# Refining a nanobody against an Aeromonas cupin protein

An arginine in a target loop was the most distinctive residue of this site, facing two aspartates and a lysine on the starting nanobody. Beside it lay strands carrying valines and leucines, and a glycine-rich turn. The target was a cupin domain-containing protein from Aeromonas, possibly just one domain of it.

Target sequence: MSFLHRSCPQGHFTSLHCHPQAQYCYMHDGGGVITGGAASELLVAGQLCFIPAGWEHEFRVLRHSRLSLVYTPSSTSAPFGLRQVTPLLAGLFARLSELEGGPSGRPI

Starting nanobody: QVQLVESGGGLVQPGGRLRLSCAASGFTSEISTVQWYRQSPGTERELVAAIRLKTGITDYGDSVKGRFTISRDNAKTTVYLEMNSLKPEDTATYYCSAYYRYEQYWGRGTQVTVSS

All structures and binding effects here came from computation, not measurement. Numbering is sequential along each chain rather than by an antibody scheme. Every replacement was made in the binder, on the best design so far, called the working design.

## Trial 1: Phe35 and Arg104

With phenylalanine in place of Gln35 and arginine in place of Gln104, the predicted interaction was badly undermined. Gln35, in CDR1, had rested on the target's Leu62, while Gln104, in CDR3, had grazed the target's Arg60. No reliable pose emerged, though ring bulk or repulsion between arginines could have contributed.

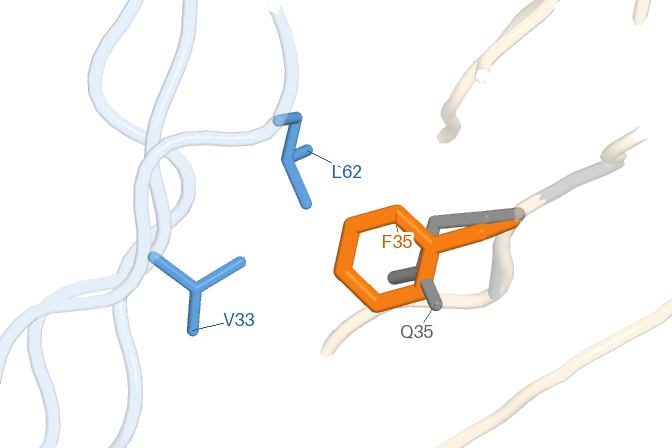
Phenylalanine in place of Gln35, overlaid on the earlier pose near target Val33 and Leu62, with the old side chain gray, the new orange and the target blue. Here and below, any dashes link polar atoms that lie close in one sampled model; only those that persist from model to model count as bonds in the text.

## Trial 2: Arg35 and Arg99

The variant with arginine in place of both Gln35 and Tyr99 was predicted to perform far worse than the working design. Tyr99, in CDR3, had lain against the target's Val33 and hydrogen-bonded to its Arg60. Positive charge near that arginine was a plausible problem, but the binding position was too uncertain to tell.

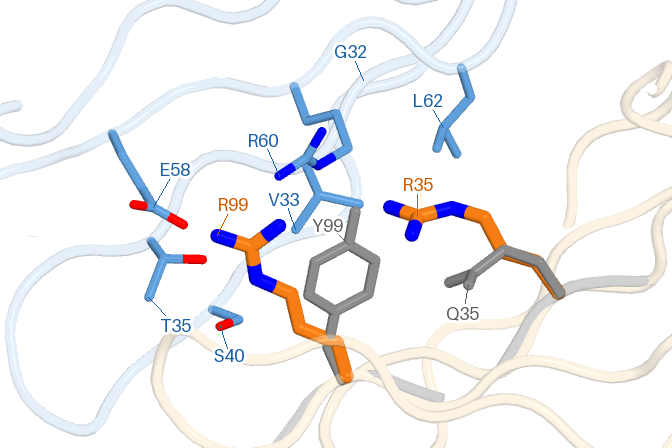
Arginines in place of Tyr99 and Gln35, overlaid on the earlier pose near target Val33, Arg60 and Leu62.

## Trial 3: Val57 and Trp102

Given valine in place of Ile57 and tryptophan in place of Tyr102, the binder was expected to bind much less readily. Ile57, in CDR2, had touched the target's Val44. Tyr102, in CDR3, had covered the target's Leu16, Thr35, Gly36, Gly37 and Glu58, hydrogen-bonding to the Gly37 backbone. The variant had no dependable pose, and the larger ring may have fitted that turn poorly.

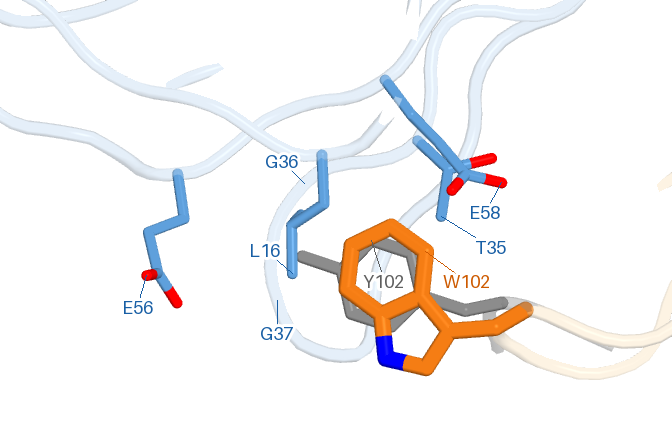
Tryptophan in place of Tyr102, with target Leu16, Thr35, Gly37 and Glu58.

## Trial 4: Val58 and Trp104

Valine in place of Thr58 and tryptophan in place of Gln104 left the modelled interaction about as strong as before. Position 58, in CDR2, stayed peripheral, while the tryptophan reached the target's Thr35 and Glu58. The pose shifted, adding hydrogen bonds to the target's Ser40 backbone but losing one to its Gln10. Gains and losses apparently cancelled, and neither replacement was kept.

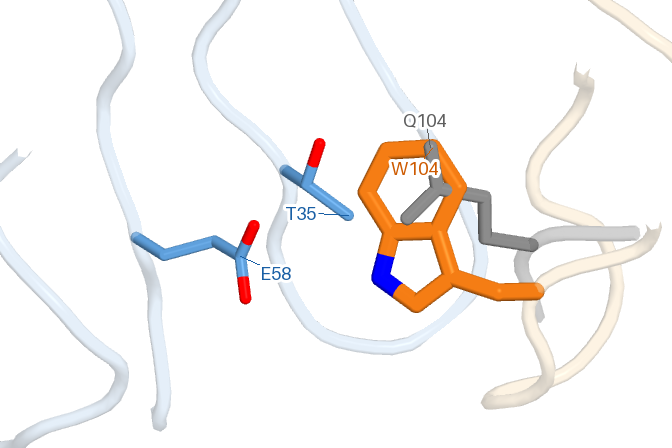
Tryptophan in place of Gln104 near target Thr35 and Glu58, with the old binder overlaid on the new pose.

## Trial 5: Asn32 and Ile102

With asparagine in place of Ser32 and isoleucine in place of Tyr102, predicted performance fell far below the working design's. Ser32, in CDR1, had sat against the target's Ser40. Isoleucine offered neither tyrosine's flat face nor its hydroxyl, a possible reason the complex could not be confidently modelled.

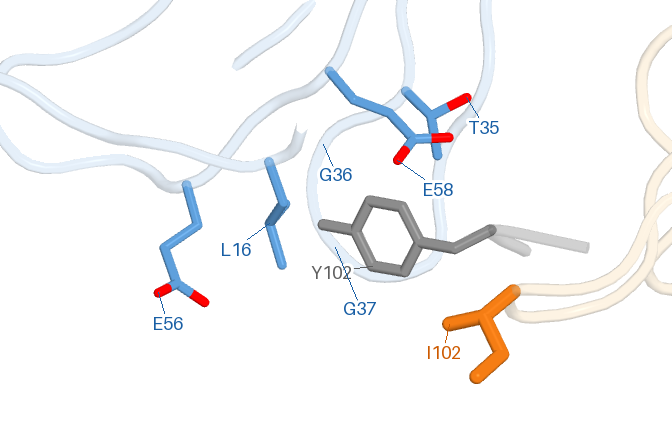
Isoleucine in place of Tyr102, overlaid on the earlier pose near target Leu16, Gly37 and Glu58.

## Trial 6: Glu35 and Trp51

Carrying glutamate in place of Gln35 and tryptophan in place of Ile51, the binder was predicted to bind far less readily. Ile51, in CDR2, had only brushed the target's Leu42. No trustworthy pose was found. Charge beside the target's Leu62 may have been costly, or tryptophan may have crowded the nanobody's own fold.

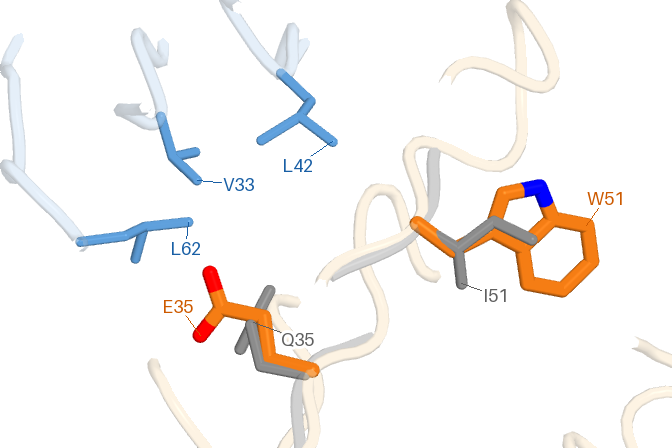
Glutamate in place of Gln35 and tryptophan in place of Ile51, overlaid on the earlier pose near target Val33, Leu42 and Leu62.

## Trial 7: Asp32 and Phe102

Aspartate in place of Ser32 and phenylalanine in place of Tyr102 weakened the predicted interaction. The aspartate added a hydrogen bond to the target's Ser40. Phenylalanine kept most of the ring's packing but lost the target's Glu58 and the hydrogen bond to its Gly37. That suggested the hydroxyl mattered, although the aspartate might have shared the blame.

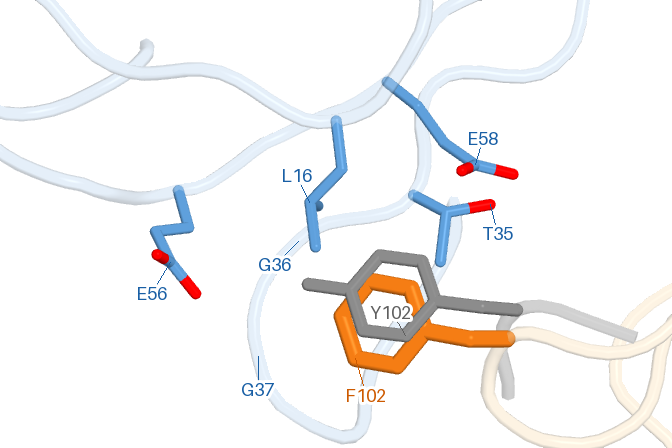
Phenylalanine in place of Tyr102, with target Leu16, Thr35, Gly37 and Glu58.

## Trial 8: His101 and Ser102

The variant with histidine in place of Arg101 and serine in place of Tyr102 was computed to perform far worse. Arg101, in CDR3, had merely skimmed the target's Thr35, Ala38 and Ser40. No clear pose remained, perhaps because serine, despite its hydroxyl, was too short to cover the turn.

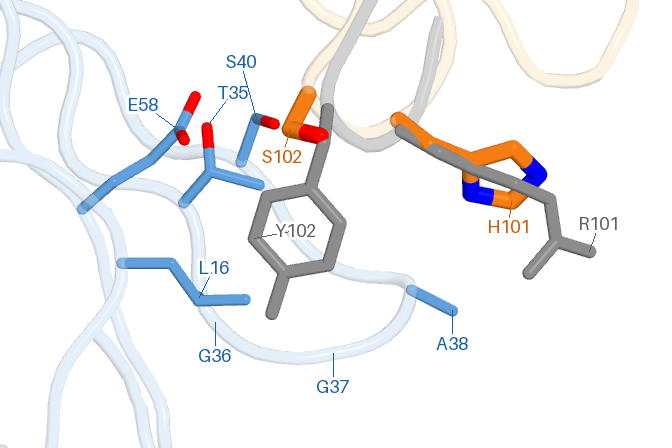
Serine in place of Tyr102 and histidine in place of Arg101, overlaid on the earlier pose near target Thr35, Gly37 and Ser40.

## Trial 9: Asn99 and Thr102

With asparagine in place of Tyr99 and threonine in place of Tyr102, the binder was expected to engage much less readily. The rings that had met the target's Val33 and its glycine-rich turn were both gone, and the model settled on no convincing arrangement. Small polar groups probably could not supply that surface.

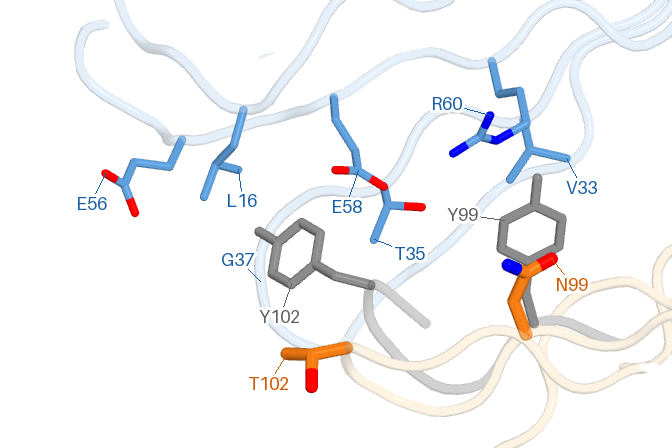
Threonine in place of Tyr102 and asparagine in place of Tyr99, overlaid on the earlier pose near target Val33, Gly37 and Arg60.

## Trial 10: Glu59 and Thr102

Glutamate in place of Asp59 and threonine in place of Tyr102 severely undermined the modelled interaction. Asp59, in CDR2, had touched the target's Val44 and formed a salt bridge with its Arg63. Glutamate preserved the charge, but with the tyrosine also gone and no reliable pose, its own effect stayed unknown.

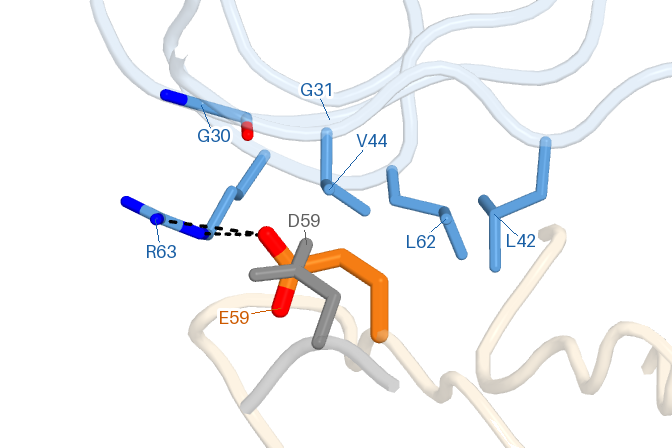
Glutamate in place of Asp59, with target Val44, Leu62 and Arg63.

## Trial 11: Val33 and Asn104

The variant with valine in place of Thr33 and asparagine in place of Gln104 was predicted to outperform the working design. In CDR1, threonine had hardly reached the target's Val33 and Leu42, whereas valine nestled against both. Exchanging a hydroxyl for a methyl group likely suited that nonpolar patch, though it was not tested alone. The asparagine made no lasting contact, and the binder's Tyr99 gained packing against the target's Arg60. Both replacements entered the working design.

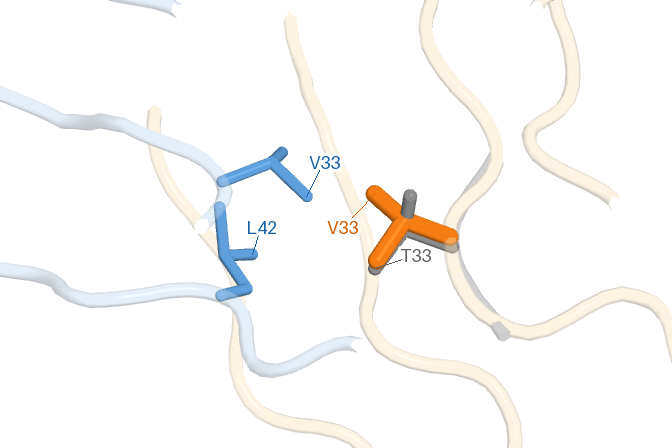
Valine in place of Thr33, with target Val33 and Leu42.

## Trial 12: Trp35 and His59

Given tryptophan in place of Gln35 and histidine in place of Asp59, the binder was expected to bind far less readily. Histidine removed the negative charge that had paired with the target's Arg63, and tryptophan added bulk beside its Leu62. Either could have explained the lack of a credible pose.

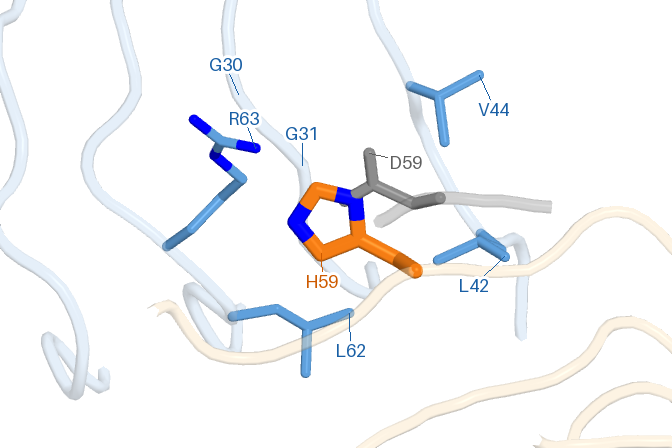
Histidine in place of Asp59, with target Val44, Leu62 and Arg63.

## Trial 13: Phe59 and Trp99

With phenylalanine in place of Asp59 and tryptophan in place of Tyr99, the predicted interaction weakened. In a shifted pose, phenylalanine spread over the target's Gly30, Gly31, Leu42, Val44, Leu62 and Arg63, but the salt bridge was gone. Tryptophan left the target's Val33 and Arg60 for its Thr35, Ala39 and Ser40, hydrogen-bonding to its Gly37 backbone. Broader packing apparently did not repay the lost interactions.

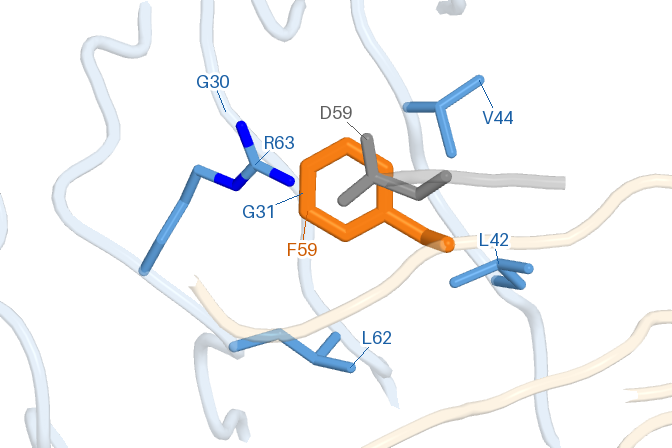
Phenylalanine in place of Asp59, with target Leu42, Val44, Leu62 and Arg63.

## Trial 14: Glu99 and His102

The variant with glutamate in place of Tyr99 and histidine in place of Tyr102 fared far worse in the predictions. The pose moved, and the new residues hydrogen-bonded to the backbone of the target's Gly36 and Gly37, respectively. However, they no longer reached its Val33, Arg60, Leu16 or Glu58. Hydrogen bonds alone seemed a poor substitute for the tyrosines.

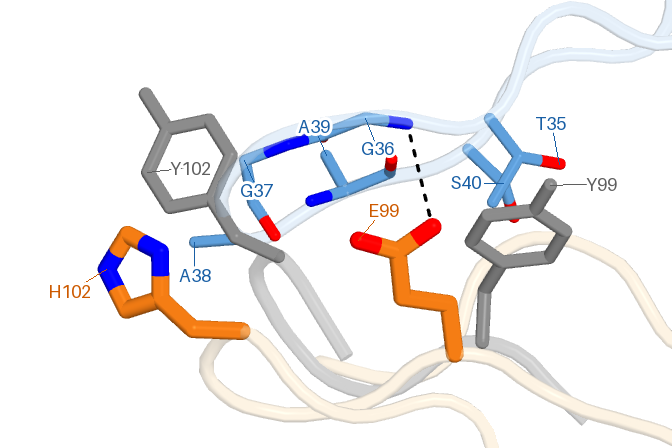
Histidine in place of Tyr102 and glutamate in place of Tyr99 near target Gly36, Gly37 and Ala38, with the old binder overlaid on the new pose.

## Trial 15: Gly29 and Ala58

With glycine in place of Ser29 and alanine in place of Thr58, the binder was expected to bind more readily. Position 29, in CDR1, made no stable contact before or after, and alanine only grazed the target's Leu42. The pose shifted: the binder's Ser32 hydrogen-bonded to the target's Ser40 backbone, and the binder's Val33 and Gln35 met the target's Glu41 and Val33, respectively. Similar shifts had accompanied poorer variants, so these contacts did not explain the gain. Both replacements were carried forward.

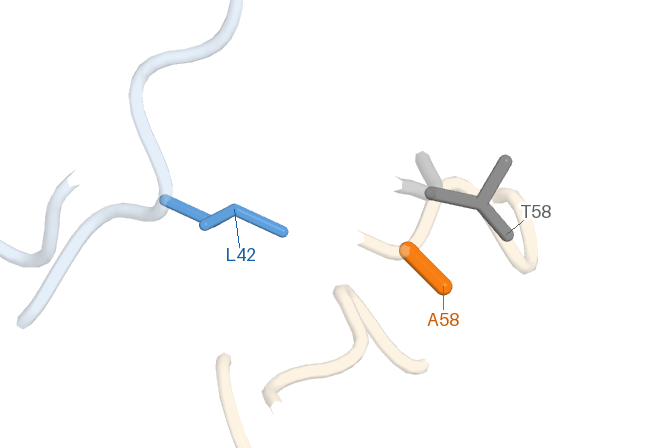
Alanine in place of Thr58, with target Leu42.

## Trial 16: Ser55 and Arg103

Serine in place of Thr55 and arginine in place of Glu103 left the predicted interaction essentially undisturbed. Neither position, in CDR2 and CDR3 respectively, held a contact before or after, which probably explained why even a charge reversal was tolerated. Neither replacement was retained.

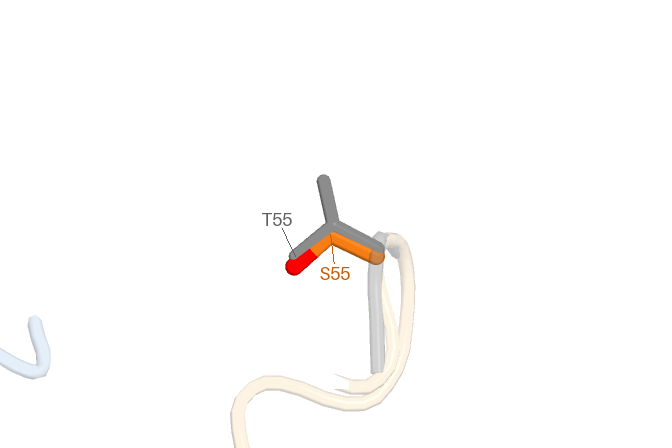
Serine in place of Thr55, with no target residue close enough to draw.

## Trial 17: Leu35 and Tyr52

The variant with leucine in place of Gln35 and tyrosine in place of Arg52 was computed to perform far worse than the working design. Arg52, in CDR2, had formed a salt bridge with the target's Glu41 and hydrogen bonds to its Gln47 and Leu42 backbone. Tyrosine touched Glu41 and Leu42 but hydrogen-bonded only to Glu41, without charge pairing, a likely cost. As the pose shifted, position 35 moved from the target's Val33 to its Leu62.

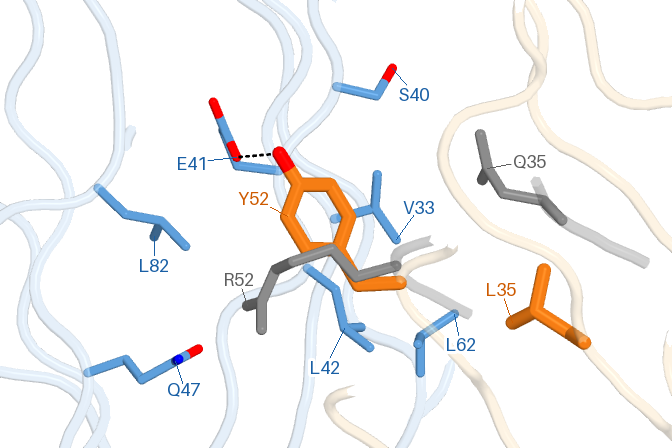
Tyrosine in place of Arg52 and leucine in place of Gln35, with target Glu41, Leu42, Gln47 and Leu62.

## Trial 18: Ser55 and Trp100

Carrying serine in place of Thr55 and tryptophan in place of Tyr100, the binder was expected to bind about as before. Neither position engaged the target steadily in either design, so the larger CDR3 ring apparently had nothing to grip. The working design stayed unchanged.

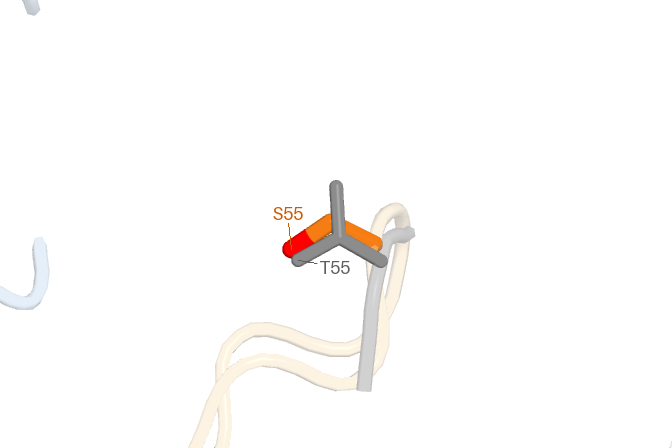
Serine in place of Thr55, with no target residue within drawing range.

## Trial 19: Gln50 and Leu102

Glutamine in place of Ala50 and leucine in place of Tyr102 greatly weakened the predicted interaction. Ala50, in CDR2, had sat against the target's Leu42, and Tyr102 now against its Gly37 and Ala38. The pose became uncertain, perhaps from polar bulk crowding Leu42 or from losing the ring.

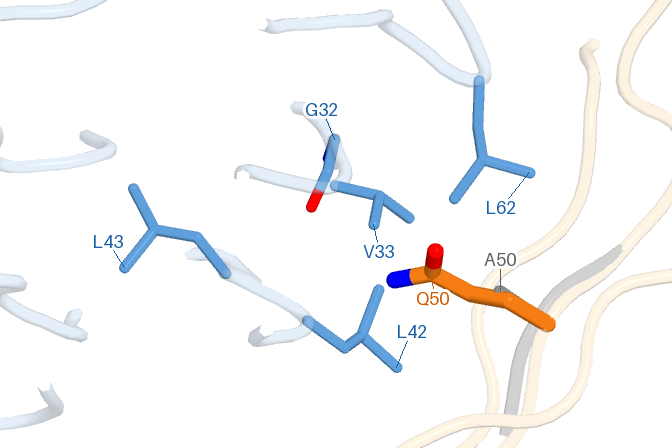
Glutamine in place of Ala50, overlaid on the earlier pose near target Val33, Leu42 and Leu62.

## What this target wanted from a binder

The best design came from trial 15, with glycine in place of Ser29, valine in place of Thr33, alanine in place of Thr58 and asparagine in place of Gln104. It was predicted to bind far better than the start, through a confidently modelled interface.

Final nanobody: QVQLVESGGGLVQPGGRLRLSCAASGFTGEISVVQWYRQSPGTERELVAAIRLKTGIADYGDSVKGRFTISRDNAKTTVYLEMNSLKPEDTATYYCSAYYRYENYWGRGTQVTVSS

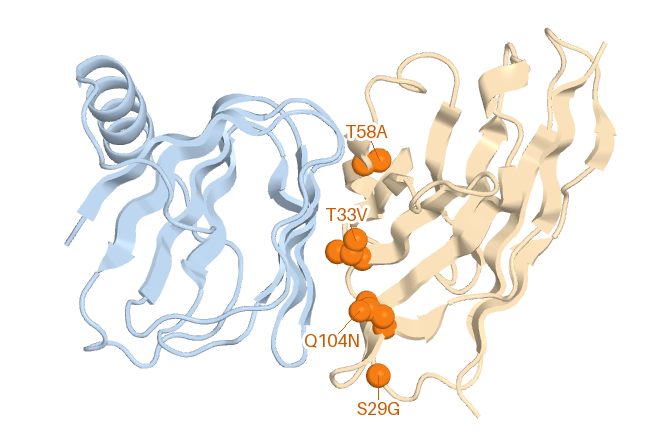
The final complex, with the target pale blue, the binder pale orange and side chains differing from the start as orange spheres.

The predictions favored compact nonpolar side chains over the target's strands: the binder's Val33 and Ala50 on Leu42, and its Ile57 on Val44. They also favored complementary charges, with the binder's Arg52 paired to the target's Glu41 and its Asp59 to the target's Arg63. The binder's Ser32 supplied hydrogen bonds to the target's Ser40, while framework Tyr37 and Leu47 rested on the target's Arg60.

Tyrosine was preferred at binder positions 99 and 102, along the glycine-rich turn, and glutamine at 35. Every variant replacing one of these lost predicted binding, although paired replacements left the individual costs uncertain. Binder positions 55, 100 and 103 tolerated change without benefit. Overall, the predictions favored small adjustments around an intact interface, and disfavored removing the tyrosine rings, giving up the salt bridges or putting bulk or charge at position 35.